The surface this binder covers belongs to a DUF3179 domain-containing protein from Chloroflexota. It is formed by a short strand, a helix rich in aromatic side chains and the loop that follows, together with a loop near the start of the chain.

Target sequence: MFRGKLDDRLPPVERVVGLNIGDTAVAYPFTLFESITVINDSIADTDIVIFYAPDTLSAFLGEFASDSPAVGSTGVYDPNLDGRRLTFEAKGGSIVDEQTGSEWNIFGEATSGPLEGSVLSPIIHANHFWFAWRVFYPDTAVKRLGESAN

The binder is a helical minibinder of 66 residues.

Starting sequence: SPLSKKQKQVLKFFKENGKDLKKEVGPGNFTMLFLDLKKEVKAEGLSKNKEFMKLLDDAFEKILNQ

Predicted structure:
Amino acid sequence: MFRGKLDDRLPPVERVVGLNIGDTAVAYPFTLFESITVINDSIADTDIVIFYAPDTLSAFLGEFASDSPAVGSTGVYDPNLDGRRLTFEAKGGSIVDEQTGSEWNIFGEATSGPLEGSVLSPIIHANHFWFAWRVFYPDTAVKRLGESAN
Amino acid sequence: SPLSKKQKQVLKFFKENGKDLKKEVGPGNFTMLFLDLKKEVKAEGLSKNKEFMKLLDDAFEKILNQ
């Protein structure tokens, strides 16, 4: 355990999806992401959705694009489309929106169903070590399973 | 040019906590972590100040040699 100078809410080398929207920073630890995963959330009254897909695209691209250790792929998007708010769920090996049942890929593109061809607007996010995210955004919240006030 | 508030915070935090971080993860993993930190620093738009990057490298080398 680190001394009180390091924030011990997460292990220092834990990876996080970091979002900073307005004056509100939030870290989503990668322990939330063990399989295809969807997180529907709001930060500072801005709706967001996080998509996570393990390994497949990262492993493929690792042969051609990167010598970094492979982690899964993440995408963060505005879930509002054509004037309505969508919510999403992971269903087996797929991401689906609950409103129409359309299927979506990690890039925020609807690949089948009533919304096929639609594209969600991306939201800038960062994949950082926890210790680094905490240094960049000292007031960051941490999202946990079962969500608790911090 | 002068360091931004975030650049100062990165240097301060790393100088104060880097030795404990190295002890926690081991010297080989500490080097890999530092290389990843530099990528993260770049992703946050903090790497264009060359004096900052030199100070960060110097802090790393000092900790590594302890």

All structures and binding outcomes here come from a model's assessment of each variant, and none is measured. Each mutant is made from the best design so far, called the baseline, and compared with it.

## Mutant 1: position 33

Does changing the binder's leucine 33 to histidine affect how it is predicted to bind?

Result: It seems to, and predicted binding weakens. Histidine puts a polar ring in place of a hydrophobic side chain. However, neither the start nor the mutant can be placed reliably on the target, so no contact explains the loss. The start remains the baseline.

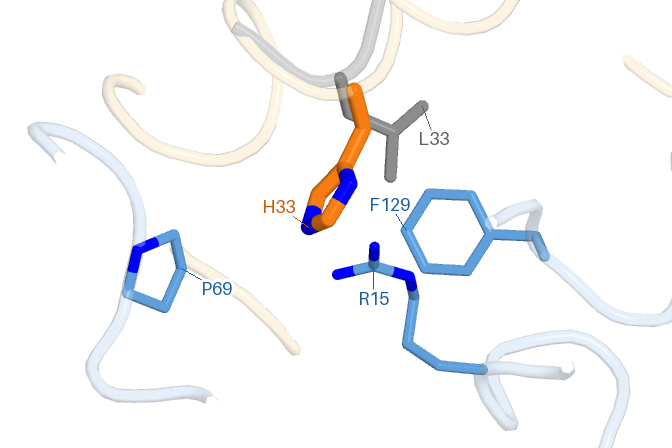
Leucine 33 to histidine near target Arg15, Pro69 and Phe129, with the old binder laid onto the new pose, the old side chain gray, the new one orange and target residues blue. In every panel, a dashed line is a polar contact in that particular model; the text follows the consensus of the predictions, so the two can differ.

## Mutant 2: positions 9 and 33

Does changing glutamine 9 to isoleucine and leucine 33 to phenylalanine improve predicted binding?

Result: No, the pair makes it worse. The binder's first helix loses a polar amide and its second gains an aromatic ring. The binding pose is still uncertain, and neither change can be blamed alone. Both are dropped.

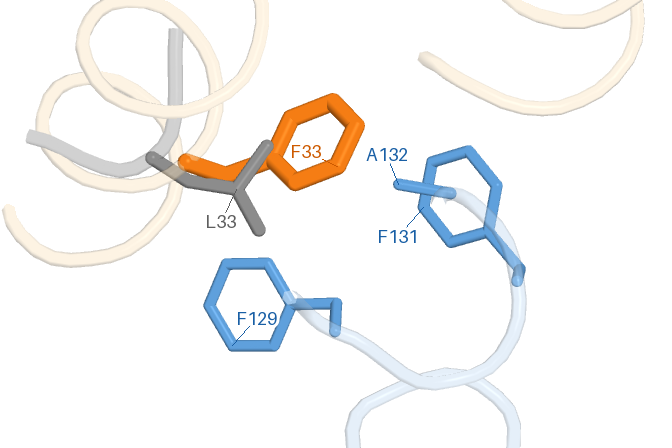
Leucine 33 to phenylalanine near target Phe129, Phe131 and Ala132, with the old binder laid onto the new pose.

## Mutant 3: positions 20 and 21

What happens to predicted affinity on changing aspartate 20 to tryptophan and leucine 21 to methionine?

Result: Predicted affinity falls. A small acid becomes a bulky aromatic, and its neighbor becomes longer and more flexible. With no dependable pose before or after, the cause stays open. The baseline is unchanged.

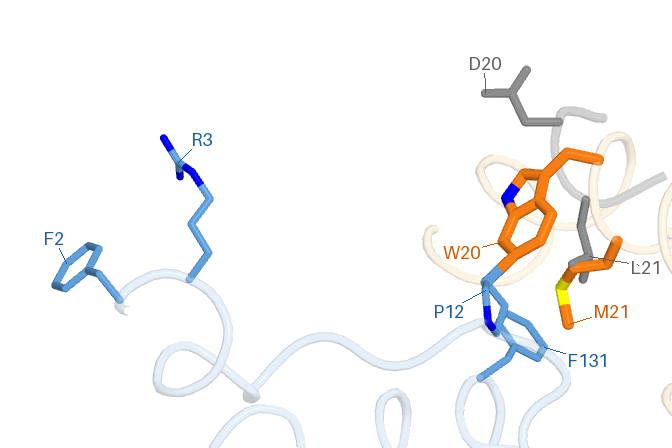
Aspartate 20 to tryptophan and leucine 21 to methionine, with target Phe2, Arg3, Pro12 and Phe131.

## Mutant 4: positions 21 and 39

Would changing leucine 21 to valine and lysine 39 to glutamate hurt the binder's modelled grip?

Result: No, it is predicted to improve it. The binder now settles into a well-defined pose, with its Val21 resting against target Pro12 and Phe131. Glu39, a charge reversal on the second helix, makes no lasting contact with the target.

A compact hydrophobic side chain plausibly fits well against those two rings, but the glutamate could help indirectly, so the credit cannot be divided. Both changes enter the baseline.

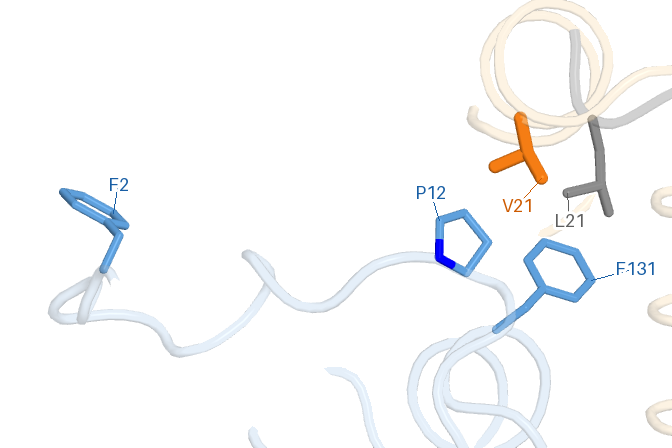
Leucine 21 to valine, with target Phe2, Pro12 and Phe131.

## Mutant 5: position 14

Does changing phenylalanine 14 to leucine have any effect on predicted binding?

Result: It doesn't appear to. Binder Phe14, on the first helix, lies against target Phe131, which the smaller leucine only grazes. Binder Phe13 and Leu37 pick up contact with Phe131, and Phe13 also trades target Pro138 for Arg134. These neighbors may make up for the missing ring. The baseline keeps Phe14.

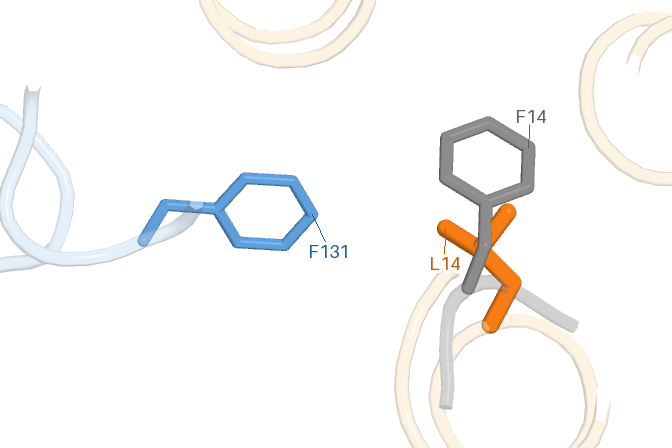
Phenylalanine 14 to leucine, with target Phe131.

## Mutant 6: positions 9 and 44

Does changing glutamine 9 to arginine and glutamate 44 to aspartate improve predicted binding?

Result: No, it is roughly neutral. Binder Gln9 hydrogen-bonds to the backbone of target Val135 and Phe136 and touches Pro138, while arginine keeps only the bond to Phe136. On the second helix, the shorter Asp44 still meets target Phe136 but lacks glutamate's hydrogen bond to Tyr137.

Binder Lys6 also loses its bond to the target backbone, and Phe13 leaves target Pro138. The contacts do not explain why these losses cost so little. Neither change is kept.

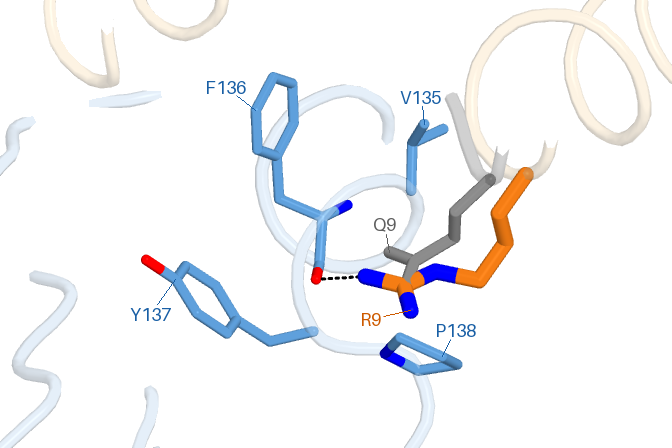
Glutamine 9 to arginine, with target Val135, Phe136, Tyr137 and Pro138.

## Mutant 7: positions 6 and 41

What happens to computed affinity on changing lysine 6 to valine and valine 41 to tyrosine?

Result: Computed affinity falls sharply. In the baseline, Lys6 and Val41 meet target Phe136 from different helices, and Lys6 also hydrogen-bonds to its backbone. The mutant has no reliable pose. A valine side chain cannot make that bond, and tyrosine may crowd the target's ring, but either change could be responsible. Both are discarded.

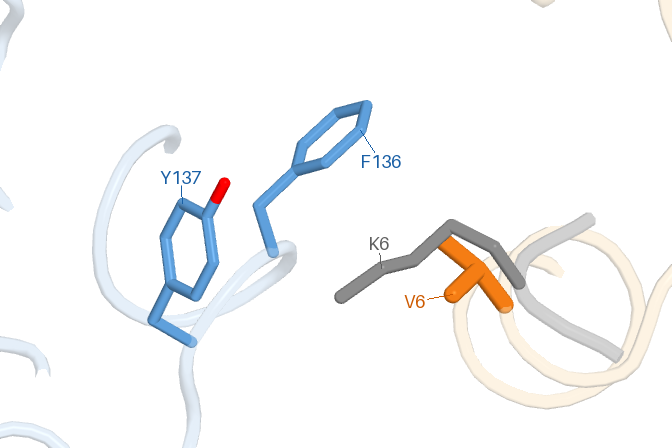
Lysine 6 to valine near target Phe136 and Tyr137, with the mutant laid onto the baseline's pose.

## Mutant 8: positions 37 and 44

Would changing leucine 37 to phenylalanine and glutamate 44 to isoleucine hurt the predicted grip?

Result: Yes, binding is expected to weaken greatly. Binder Leu37 sits against Ala132, Val135 and Phe136 on the target helix, while Glu44 touches target Phe136 and bonds to Tyr137. After the changes, the binder's placement becomes uncertain. Phenylalanine may be too bulky against the helix, and isoleucine has no polar tip, though the two effects are not separated. The baseline stands.

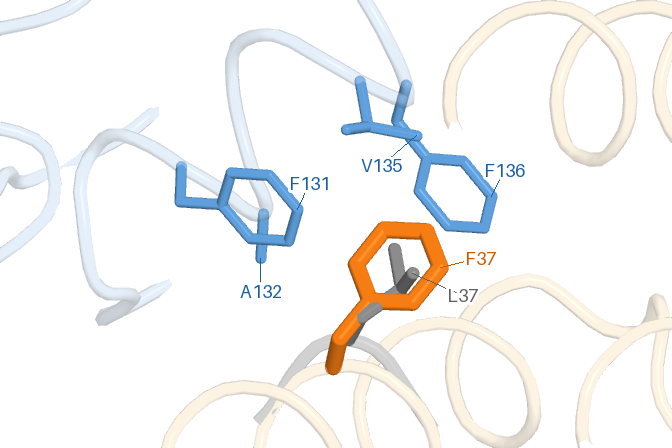
Leucine 37 to phenylalanine near target Phe131, Ala132, Val135 and Phe136, with the mutant laid onto the baseline's pose.

## Mutant 9: position 13

Does changing phenylalanine 13 to isoleucine affect how the binder is predicted to bind?

Result: It seems to, and predicted binding improves greatly. Both side chains reach from the first helix to target Val135 and Pro138, so the differences in contact lie elsewhere. Binder Asp36 now meets target Ala132, and Glu40 lies against target Tyr137, taking over the hydrogen bond from Glu44. Binder Gln9 loses its bond to the backbone of target Val135, and Val10 loses contact with that residue.

The smaller, branched side chain may let both helices seat more favorably. Ile13 joins the baseline.

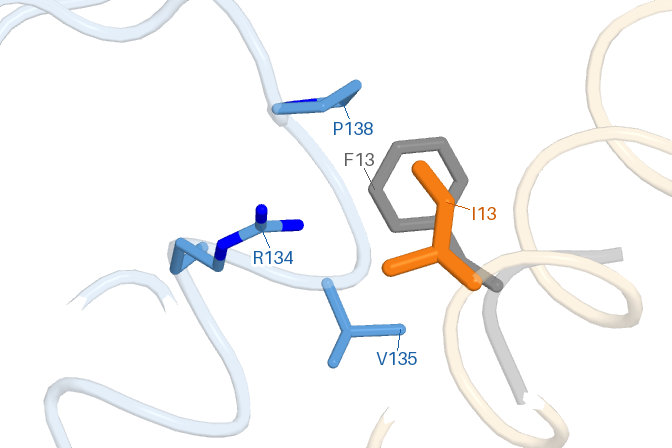
Phenylalanine 13 to isoleucine, with target Arg134, Val135 and Pro138.

## Mutant 10: position 25

Does changing valine 25 to alanine improve predicted binding?

Result: No, it makes it worse. Binder Val25, at the end of the first helix, covers target Pro12, whereas alanine merely brushes target Val13. Binder Asn17 also loses a hydrogen bond to the backbone of target Leu6. A lone methyl group is probably too short to hold this loop. Val25 stays.

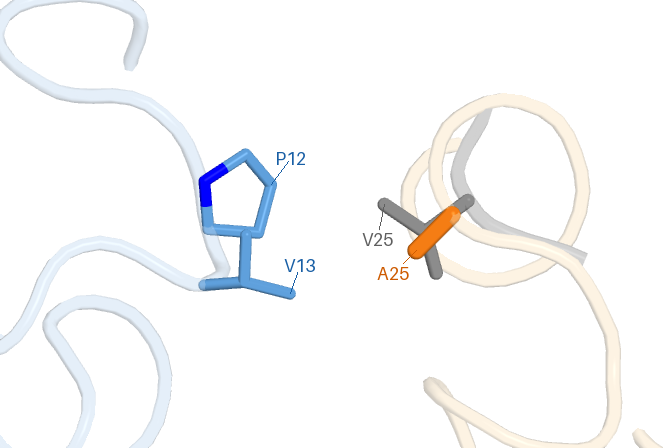
Valine 25 to alanine, with target Pro12 and Val13.

## Mutant 11: position 31

What happens to predicted affinity on changing threonine 31 to isoleucine?

Result: Predicted affinity falls steeply. Neither side chain at this second-helix position makes sustained contact with the target. Next door, binder Met32 leaves target Phe129. Binder Glu40 gives up target Tyr137 to Glu44, and Val10 regains target Val135. The effect is presumably indirect, and the contacts do not show how it arises. Thr31 stays.

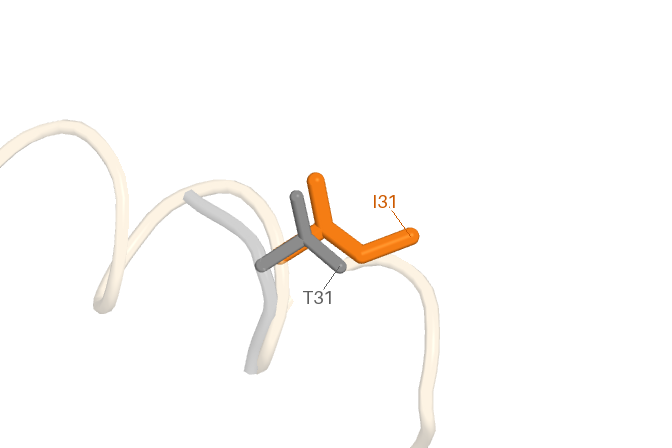
Threonine 31 to isoleucine, with no target residue near enough to be drawn.

## Mutant 12: position 14

Would changing phenylalanine 14 to aspartate hurt the modelled grip?

Result: Yes, predicted binding weakens severely. Binder Phe14 lies against target Phe131, and with aspartate there the pose is no longer well defined. Since leucine is tolerated in an earlier baseline, the likely requirement is a hydrophobic side chain, with or without a ring. A charge buried beside Phe131 would shed water for little return. The change is dropped.

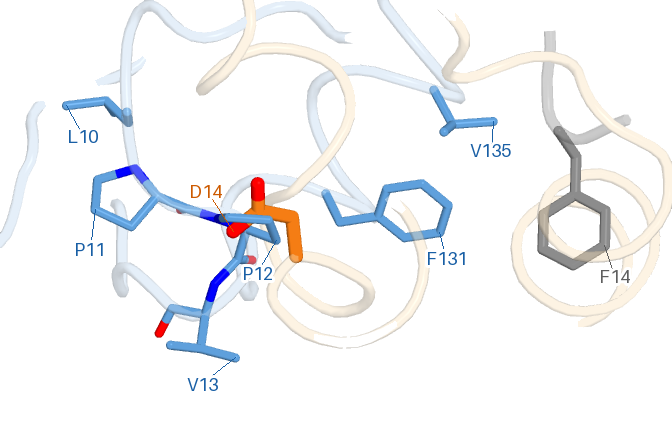
Phenylalanine 14 to aspartate near target Pro12, Val13, Phe131 and Val135, with the mutant laid onto the baseline's pose.

## Mutant 13: position 20

Does changing aspartate 20 to methionine make a difference to predicted binding?

Result: It seems to, and predicted binding is far weaker. Binder Asp20, on the first helix, only skims target Lys5, yet the mutant cannot be placed with confidence. So light a contact hardly explains the loss. Attraction between opposite charges may matter, or the position may need a polar residue. Either would fit mutant 3, although tryptophan there comes with a second change. Asp20 stays.

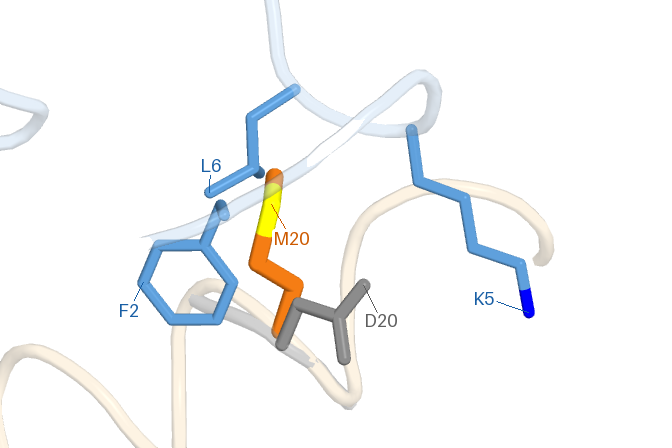
Aspartate 20 to methionine near target Phe2, Lys5 and Leu6, with the mutant laid onto the baseline's pose.

## Mutant 14: position 40

Does changing glutamate 40 to isoleucine improve predicted binding?

Result: Yes. Binder Glu40, on the second helix, hydrogen-bonds to target His128 and Tyr137 and lies against both, as well as Phe136. Isoleucine gives up the bonds and the Tyr137 contact, keeps His128 and Phe136, and adds target Ala132 and Trp133. Meanwhile, binder Glu44 recovers its bond to target Tyr137.

This largely aromatic patch seems to suit a hydrophobic side chain better than a charge, especially when a neighbor can satisfy the tyrosine. Ile40 enters the baseline.

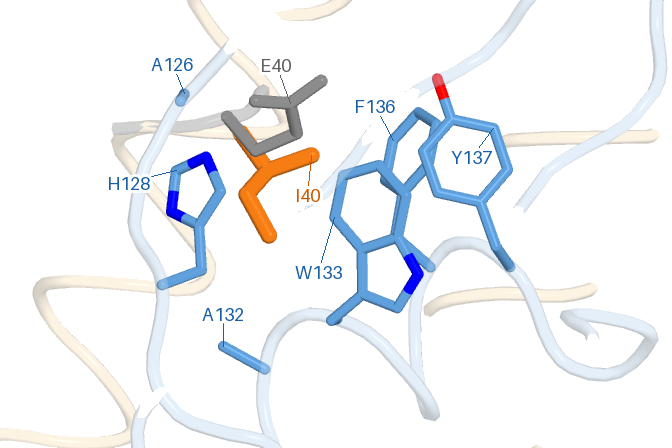
Glutamate 40 to isoleucine, with target Ala126, His128, Ala132, Trp133, Phe136 and Tyr137.

## Mutant 15: position 33

What happens to computed affinity on changing leucine 33 to tryptophan?

Result: Computed affinity falls a long way. Binder Leu33 bridges two parts of the target, touching Pro12 and Val13 on one side and Phe129 and Phe131 on the other. Tryptophan keeps only Phe131, bonding to its backbone, and turns toward target Ala132 and Val135.

Binder Phe14, Asn17 and Val21 lose contact with target Phe131, Leu6 and Pro12, respectively, which suggests that the large ring pushes the first helix away. A poor fit for rings here also agrees with mutants 1 and 2. Leu33 stays.

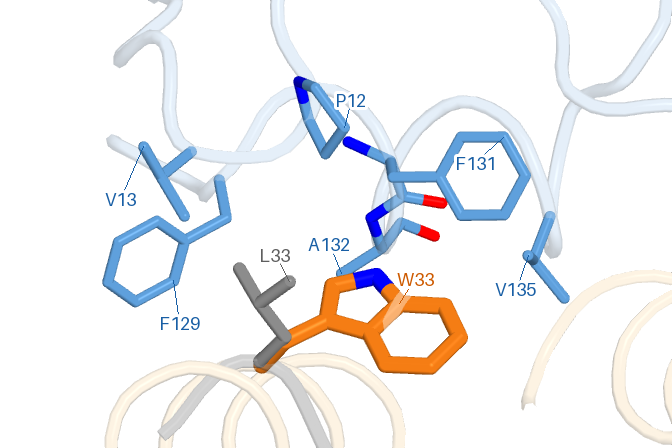
Leucine 33 to tryptophan, with target Pro12, Val13, Phe129, Phe131, Ala132 and Val135.

## Mutant 16: position 17

Would changing asparagine 17 to leucine hurt the modelled grip?

Result: No, binding is expected to hold steady. Binder Asn17, on the first helix, touches target Leu6, while leucine touches target Arg134 instead. One contact may simply offset the other. The baseline keeps Asn17.

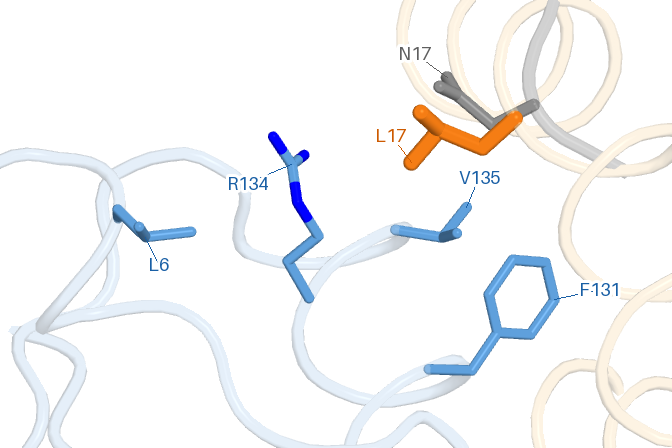
Asparagine 17 to leucine, with target Leu6, Phe131, Arg134 and Val135.

## What the predictions favor

The best design is mutant 14, which is predicted to bind far better than the start and has a confidently modelled interface. It carries phenylalanine 13 to isoleucine, leucine 21 to valine, lysine 39 to glutamate and glutamate 40 to isoleucine.

Final sequence: SPLSKKQKQVLKIFKENGKDVKKEVGPGNFTMLFLDLKEIVKAEGLSKNKEFMKLLDDAFEKILNQ

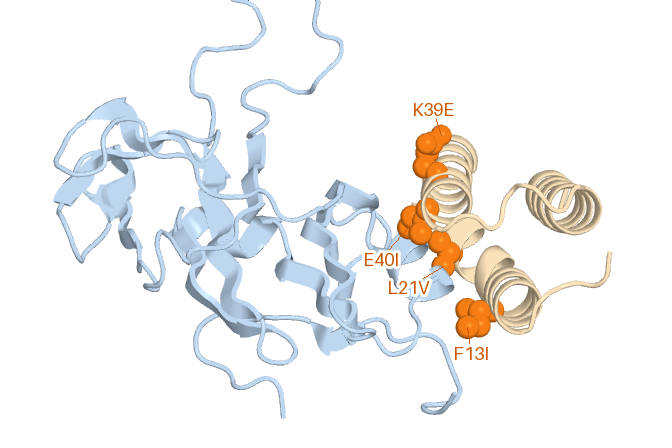
The whole final complex, with the target pale blue, the binder pale orange and the side chains that differ from the start as orange spheres.

The predictions favor medium-sized, branched hydrophobic side chains along both binder helices. On the first, Ile13 meets target Val135 and Pro138, and Val21 and Val25 cover target Pro12. Position 14 needs a hydrophobic residue, phenylalanine or leucine, beside target Phe131. On the second, Leu33 joins the target's early loop to Phe129 and Phe131, while Leu37, Ile40 and Val41 line the target helix.

Polar residues border this core. Binder Lys6 bonds to the backbone of target Phe136, Asp36 to target His128 and the Phe129 backbone, and Glu44 to target Tyr137, though none is tested alone. Binder positions 9 and 17 appear to allow some variation.

The predictions argue against rings at binder position 33, phenylalanine at 13, an acid at 14 or 40, and shrinking 25 to alanine. Aromatics at 37 and 41 are suspect, but only on the evidence of paired changes. They also favor keeping Asp20 and Thr31, where hydrophobic replacements are costly even though these residues have little or no contact with the target.